# Side-chain swaps in a minibinder against a putative pterin-4-alpha-carbinolamine dehydratase

The target was a putative pterin-4-alpha-carbinolamine dehydratase. Its binding site was largely helical and mixed hydrophobic side chains with polar and charged ones.

Target sequence: MAVEPLSAKEIEDRLAELPGWSLDGDRLTRTYRLPSHFAATALVVHVARIQDELDHHSDLTLGYHTVSLSVHTHSAGGTVTEKDFELARRVEDIAPGHGPH

Starting binder, a helical protein of 86 residues: SGDIDELEAELLSGMDDADRKLAKEYLDIYKEAAEEEGDDDPQTVYEVLKKEIDAGKYGKKRDMLEGIILFLALKLKERRARRAQQ

This is the structural model for those sequences.
């Protein structure tokens, strides 16, 4: 089934429930800051597992003390869809347990 | 096993005392699971701990433990692959 791009209003409504996530161009973005490289590494691996479970992947970046996600739906022409928000919600479900700043 | 102890020493060497104490706690959970299974294969240990996490055994430690055991399993697989090439 084809995945449709979300409207600006639909994106706004969903972002209101995801503080810390932003729309940057045609992508949802989030950066978590962790107290150490080890903590950032543990979070990035956990996020990568979630992405495989959902069969939906972001540009996932491990910095020295950060984990950054930039996600859109490639099959919808590189725009934001409900799949991107599903990933964002799943990540937000587990990120606080990792102790980000 | 010796591989886990070596990885532990490597990971902890760059941490402050609070981070070392926390990381040590999760590493000990991993080692205990490996001892109880009598099998330190990283996939086996991960699957055992994941079932325990999902059953609620670790409470609020659940998310960080899962991230840490995924990372440990990956690092142990990598170390063993390198040794097999030598």
């Amino acid at each position: 089934m084809a995945v449709e791009p979300l409207s600006a209003k639909e994106i706004e409504d969903r972002l209101a429930e995801l503080p810390g996530w932003s729309l940057d161009g045609d992508r949802l973005t989030r950066t978590y800051r962790l107290p150490s490289h080890f903590a950032a590494t543990a979070l990035v691996v956990h996020v990568a597992r979630i992405q495989d479970e959902l069969d939906h992947h972001s540009d996932l970046t491990l910095g020295y003390h950060t984990v950054s996600l930039s996600v859109h739906t490639h099959s919808a022409g590189g725009t934001v869809t409900e799949k991107d928000f599903e990933l964002a919600r799943r990540v937000e479900d587990i990120a606080p347990g990792h102790g980000p700043h | 096993s010796g591989d886990i102890d070596e990885l532990e020493a490597e990971l902890l060497s760059g941490m402050d005392d609070a981070d070392r104490k926390l990381a040590k706690e999760y590493l000990d959970i991993y080692k205990e699971a490996a001892e109880e299974e009598g099998d330190d294969d990283p996939q086996t240990v991960y699957e055992v701990l994941k079932k325990e996490i999902d059953a609620g055994k670790y409470g609020k430690k659940r998310d960080m433990l899962e991230g840490i055991i995924l990372f440990l399993a990956l690092k142990l697989k990598e170390r063993r692959a390198r040794r097999a090439q030598q």

One stretch of the target contributed the loop residues Pro35 and Ser36 and the helical residues Phe38, Ala39, Thr41, Ala42, Val45, His46 and Arg49. Another contributed Asp93, Ile94, Gly97 and His98.

All structures and binding outcomes here were computed, and none was measured. Every swap was made in the binder, and each variant was compared with its parent sequence, the best design up to that point.

## Methionine 64 to tyrosine

This swap in helix 4 was predicted to destabilize the complex greatly. Methionine had only grazed the target's Gly97 and His98, and with tyrosine the binder could not be placed reliably. A rigid ring may not fit where a flexible chain did.

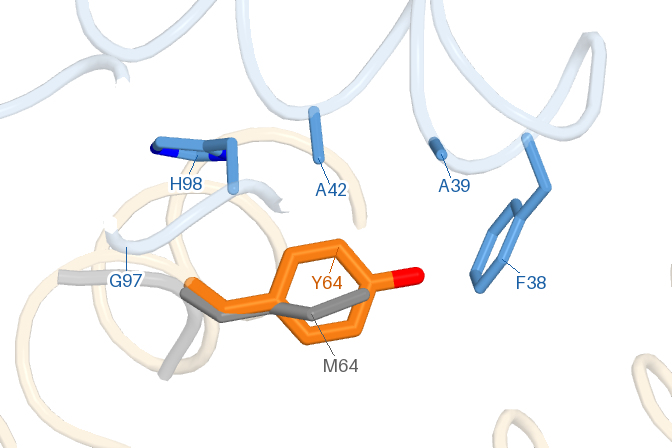
Methionine 64 (gray) to tyrosine (orange), with target residues in blue, including Phe38, Gly97 and His98. These views use one predicted model apiece and draw its polar contacts as dashes; the text goes by what most predictions agree on, which may be fewer bonds.

## Aspartate 63 to serine and leucine 70 to proline

Together, these helix 4 swaps were predicted to destabilize the complex. Asp63 had hydrogen-bonded through its backbone to the target's His46 and His98 while resting against Ile94 and Gly97, and Leu70 had met the target's Arg49. No dependable binding arrangement emerged. Proline tends to disrupt helices, but either swap could have been responsible.

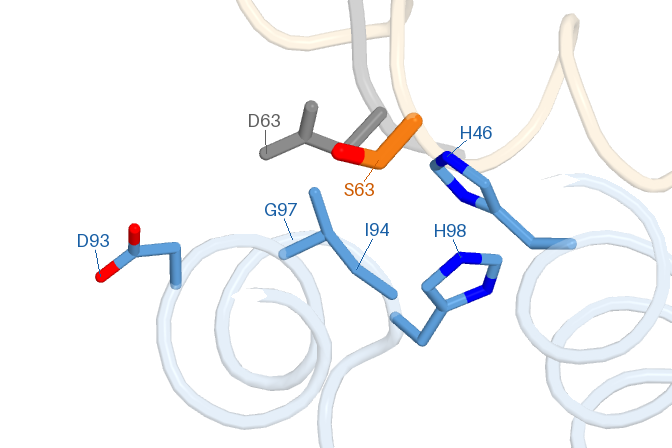
Aspartate 63 to serine, beside the target's His46, Ile94, Gly97 and His98.

## Leucine 11 to tryptophan and leucine 70 to alanine

A large destabilization was predicted for this pair, and the binder's position became uncertain. Leu11, in helix 1, had made no lasting target contact, whereas Leu70 had lain against the target's Arg49. Alanine may have been too short to cover the arginine's hydrocarbon stem, or tryptophan may have crowded its neighbors.

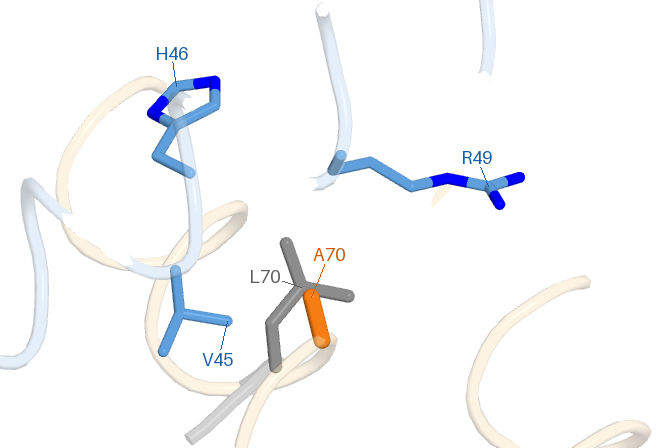
Leucine 70 to alanine, with the target's Val45, His46 and Arg49.

## Phenylalanine 71 to leucine

Leucine at this helix 4 position was predicted to stabilize the complex, and it entered the parent sequence. Both side chains touched the target's Phe38, Thr41 and Val45, so the partners alone did not explain the gain. The smaller leucine may have fitted this largely nonpolar patch more comfortably.

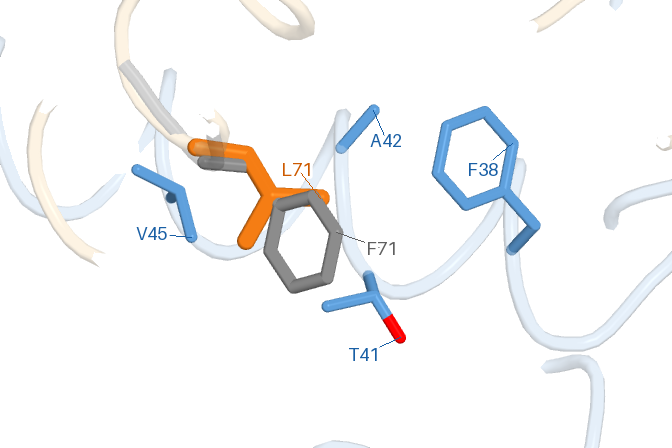
Phenylalanine 71 to leucine, with the target's Phe38, Thr41, Ala42 and Val45.

## Leucine 22 to valine and aspartate 63 to methionine

These swaps were predicted to destabilize the complex severely. Leu22, in helix 2, had no regular target partner, while Asp63 had bridged the target's His46 and His98. The variant gave no trustworthy placement. The lost charge and valine's weaker preference for helices were both plausible causes.

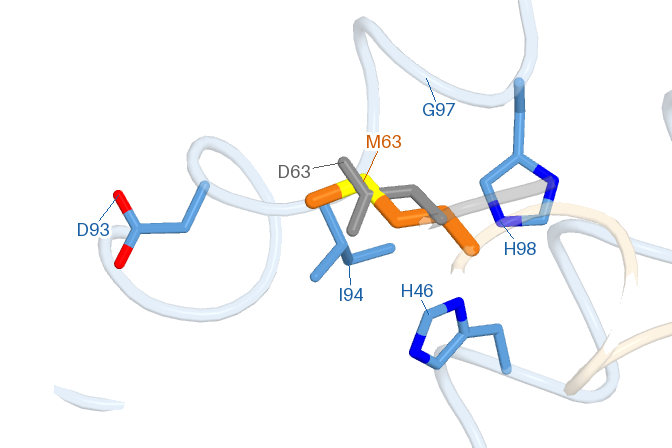
Aspartate 63 to methionine, near the target's His46, Ile94 and His98.

## Aspartate 19 to asparagine and aspartate 63 to alanine

Removing both negative charges was predicted to destabilize the complex greatly. In the parent sequence, Asp19 of helix 2 had hydrogen-bonded to the target's Ser36, and Asp63 had sat against its Ile94 and Gly97. The variant's binding geometry was unresolved. Asparagine can still form hydrogen bonds, making it the milder change chemically, but the effects were not separated.

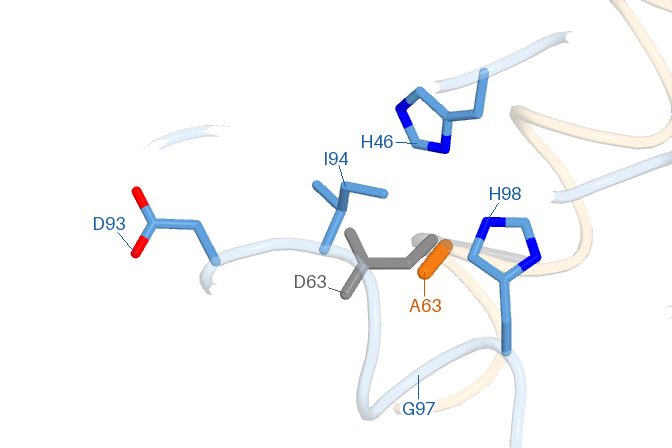
Aspartate 63 to alanine, with the target's His46, Ile94, Gly97 and His98.

## Methionine 64 to proline and leucine 71 to methionine

The prediction for this pair was a strongly destabilized complex. Met64 had leaned on the target's His98, and Leu71 on its Phe38, Thr41 and Val45, but the new contacts could not be assigned. Methionine preserved hydrophobic character at position 71, so distortion of helix 4 by proline was a reasonable, unproven explanation.

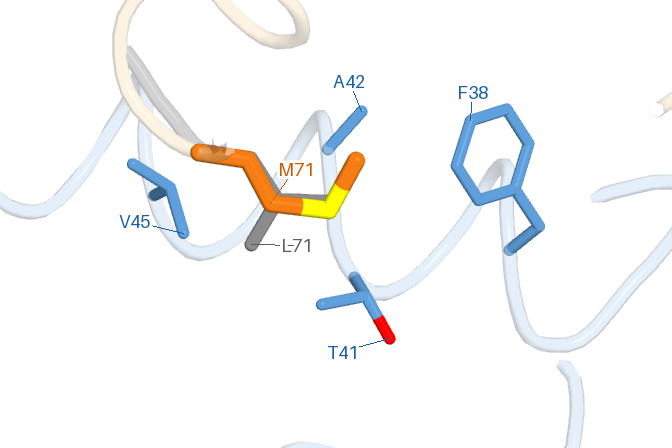
Leucine 71 to methionine, facing the target's Phe38, Thr41 and Val45.

## Leucine 22 to tyrosine

Tyrosine here was predicted to destabilize the complex, and the parent sequence stayed unchanged. Neither residue touched the target consistently, so contacts offered no explanation. The larger ring may have disturbed the binder's own packing around helix 2.

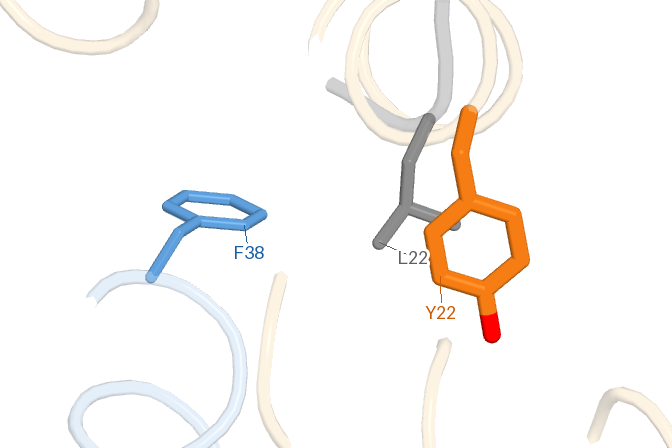
Leucine 22 to tyrosine, shown with the target's Phe38.

## Glutamine 43 to glutamate and aspartate 63 to serine

This combination was predicted to destabilize the complex sharply, leaving no clear docking arrangement. Gln43, in helix 3, had lacked a steady target partner, whereas Asp63 had engaged the target's His46 and His98. That made serine the likelier cause, although the added charge at position 43 could also have mattered.

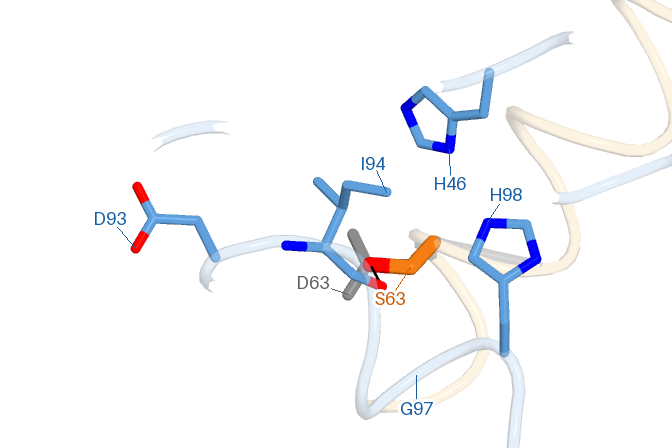
Aspartate 63 to serine, near the target's His46, Asp93 and His98.

## Arginine 62 to lysine

This conservative swap in helix 4 was predicted to stabilize the complex and was carried forward. Neither positively charged side chain held a contact with the target. Farther along the helix, however, the binder's Leu74 gained a hydrophobic contact with the target's Val45, suggesting an indirect effect on how the helix sat.

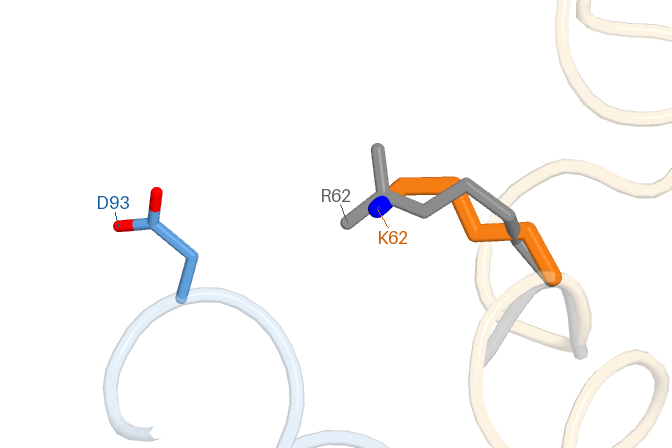
Arginine 62 to lysine, shown with the target's Asp93.

## Aspartate 63 to serine and leucine 70 to serine

The two serines were predicted to destabilize the complex heavily. Asp63 had bonded to the target's His46 and His98, and Leu70 had covered its His46 and Arg49. The variant could not be positioned with confidence. Small polar side chains may have left too little packing around the target's His46.

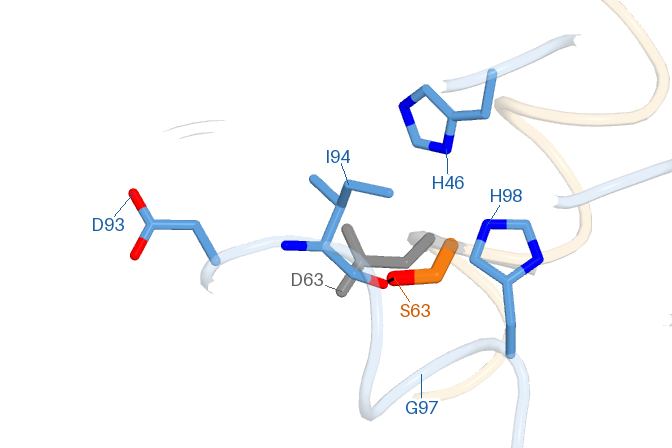
Aspartate 63 to serine, with the target's His46, Ile94 and His98.

## Methionine 15 to leucine and leucine 27 to isoleucine

Stabilization of the complex was predicted, and both swaps joined the parent sequence. Leu15, in a loop, kept methionine's contact with the target's Phe38, while position 27 in helix 2 had no steady target contact before or after. Phe38 also gained the binder's Asp19 as a neighbor and lost Leu71. Packing around the ring may have improved, but neither swap could be credited alone.

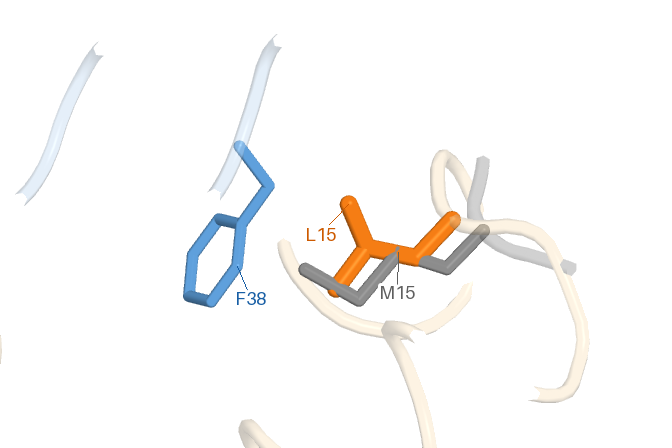
Methionine 15 to leucine, beside the target's Phe38.

## Aspartate 63 to serine and alanine 81 to glutamate

This pair was predicted to destabilize the complex greatly. Yet Ser63 kept the backbone hydrogen bonds to the target's His46 and His98, still touched Ile94 and Gly97, and added a hydrogen bond to the Ile94 backbone. Position 81, late in helix 4, had no lasting target contact in either form. The contacts did not account for the loss.

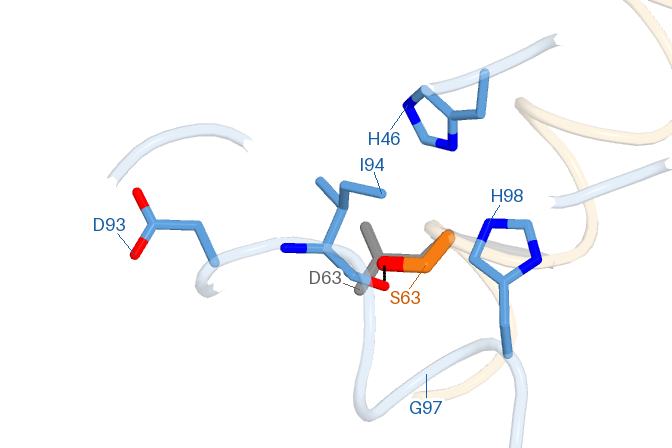
Aspartate 63 to serine, among the target's His46, Ile94, Gly97 and His98.

## Glutamine 43 to aspartate and isoleucine 68 to valine

These swaps were predicted to stabilize the complex, and both were kept. Position 43 still had no steady target partner, and Val68 in helix 4 retained isoleucine's contact with the target's Phe38. The binder's Met64 now reached that ring too, while Asp19 lost touch with it. The shorter valine may have made room for methionine, though its effect was not isolated.

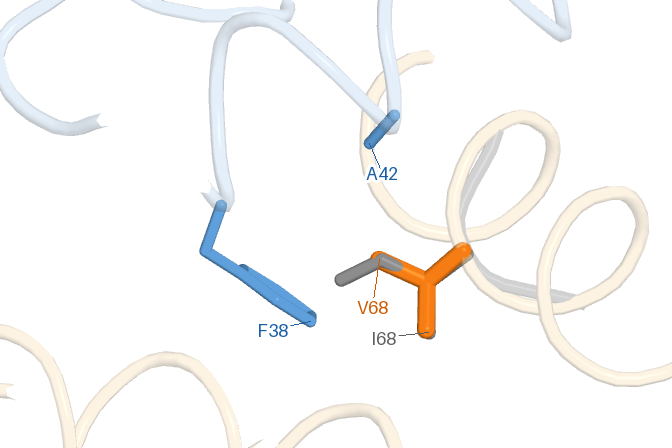
Isoleucine 68 to valine, with the target's Phe38 and Ala42.

## Aspartate 19 to serine and alanine 23 to leucine

A large destabilization was predicted for these helix 2 swaps. Asp19 had brushed the target's Pro35 and Ser36, and serine held no consistent contact. Leu23 met the target's Phe38 just as alanine had. Its extra bulk may have crowded the ring, or the loss of aspartate may have mattered.

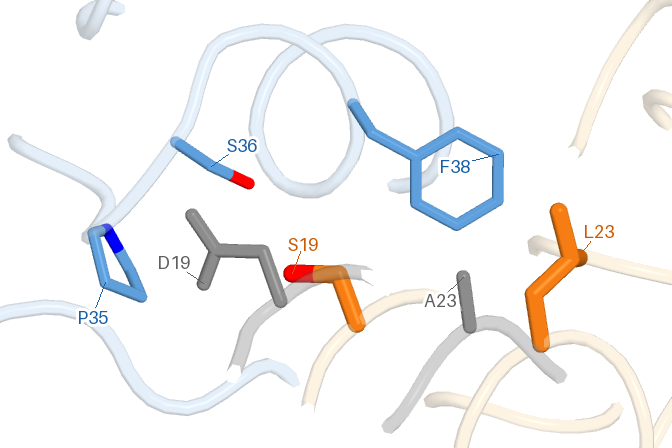
Aspartate 19 to serine and alanine 23 to leucine, with the target's Pro35, Ser36 and Phe38.

## Glycine 67 to isoleucine and valine 68 to tyrosine

Enlarging these helix 4 neighbors was predicted to destabilize the complex severely. Gly67 had lightly touched the target's Ala42, His46 and His98, and Val68 had rested against its Phe38. No reliable bound structure resulted. Glycine lets a helix approach a surface closely, so added bulk at either position may have held the proteins apart.

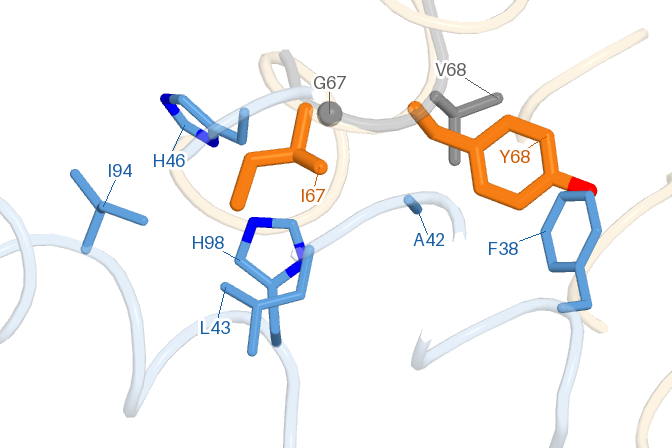
Glycine 67 to isoleucine and valine 68 to tyrosine, laid onto the parent's pose near the target's Phe38, Ala42, His46 and His98.

## Aspartate 63 to proline

On its own, this swap was predicted to destabilize the complex greatly. Proline preserved the backbone hydrogen bonds to the target's His46 and His98 and the packing against Ile94 and Gly97. The binder even gained a salt bridge from Glu47 to the target's Arg49, along with contacts from Asp19 to the target's Phe38 and from Met64 to its Ala42. Contacts therefore did not explain the result. Proline may have strained helix 4, and like every other replacement here it removed a negative charge.

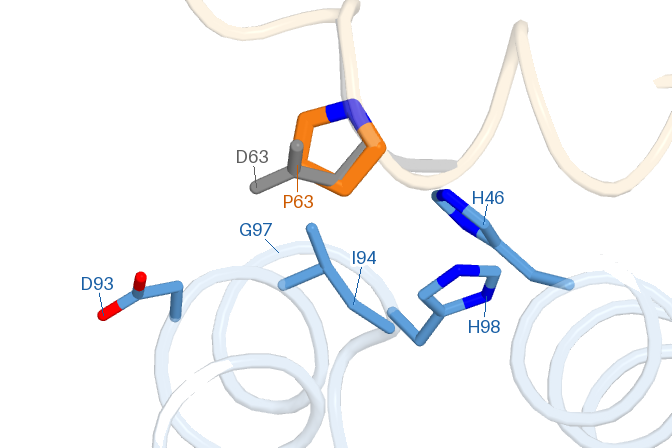
Aspartate 63 to proline, with the target's His46, Ile94, Gly97 and His98.

## The final design

The best design was the variant that introduced glutamine 43 to aspartate and isoleucine 68 to valine. It also carried phenylalanine 71 to leucine, arginine 62 to lysine, methionine 15 to leucine and leucine 27 to isoleucine. Together these swaps were predicted to stabilize the complex greatly relative to the start, and the interface was modelled with confidence.

Final sequence: SGDIDELEAELLSGLDDADRKLAKEYIDIYKEAAEEEGDDDPDTVYEVLKKEIDAGKYGKKKDMLEGVILLLALKLKERRARRAQQ

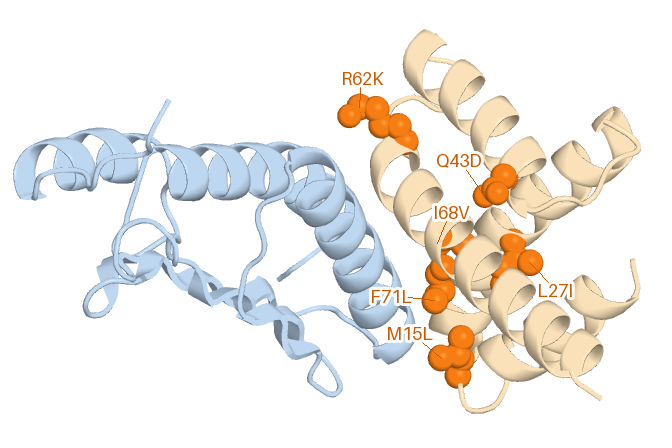
The final complex, with the target in pale blue, the binder in pale orange and side chains that differ from the start as orange spheres.

## What this target wants from a binder

The predictions favored a hydrophobic cradle for the target's Phe38, built from the binder's Leu11, Leu15, Ala23, Met64 and Val68. Small or medium nonpolar side chains suited this region, and leucine was preferred to phenylalanine at position 71, which ended up against the target's Thr41. Nearby, the binder's Glu66 and Leu70 covered the target's His46, while Tyr46 and Leu70 lay against its Arg49.

They also favored aspartate at binder position 63, with its backbone bonded to the target's His46 and His98. Every variant that replaced it fared worse, even when those bonds survived. Its charge may therefore matter, although only proline was tested alone.

The predictions disfavored proline in helix 4, replacement of Leu70, and added bulk at binder positions 22, 23, 64, 67 and 68, with the caution that much of this evidence came from paired swaps. Overall, they favored modest changes in side-chain shape, and extra contacts were no guarantee of a more stable modelled complex.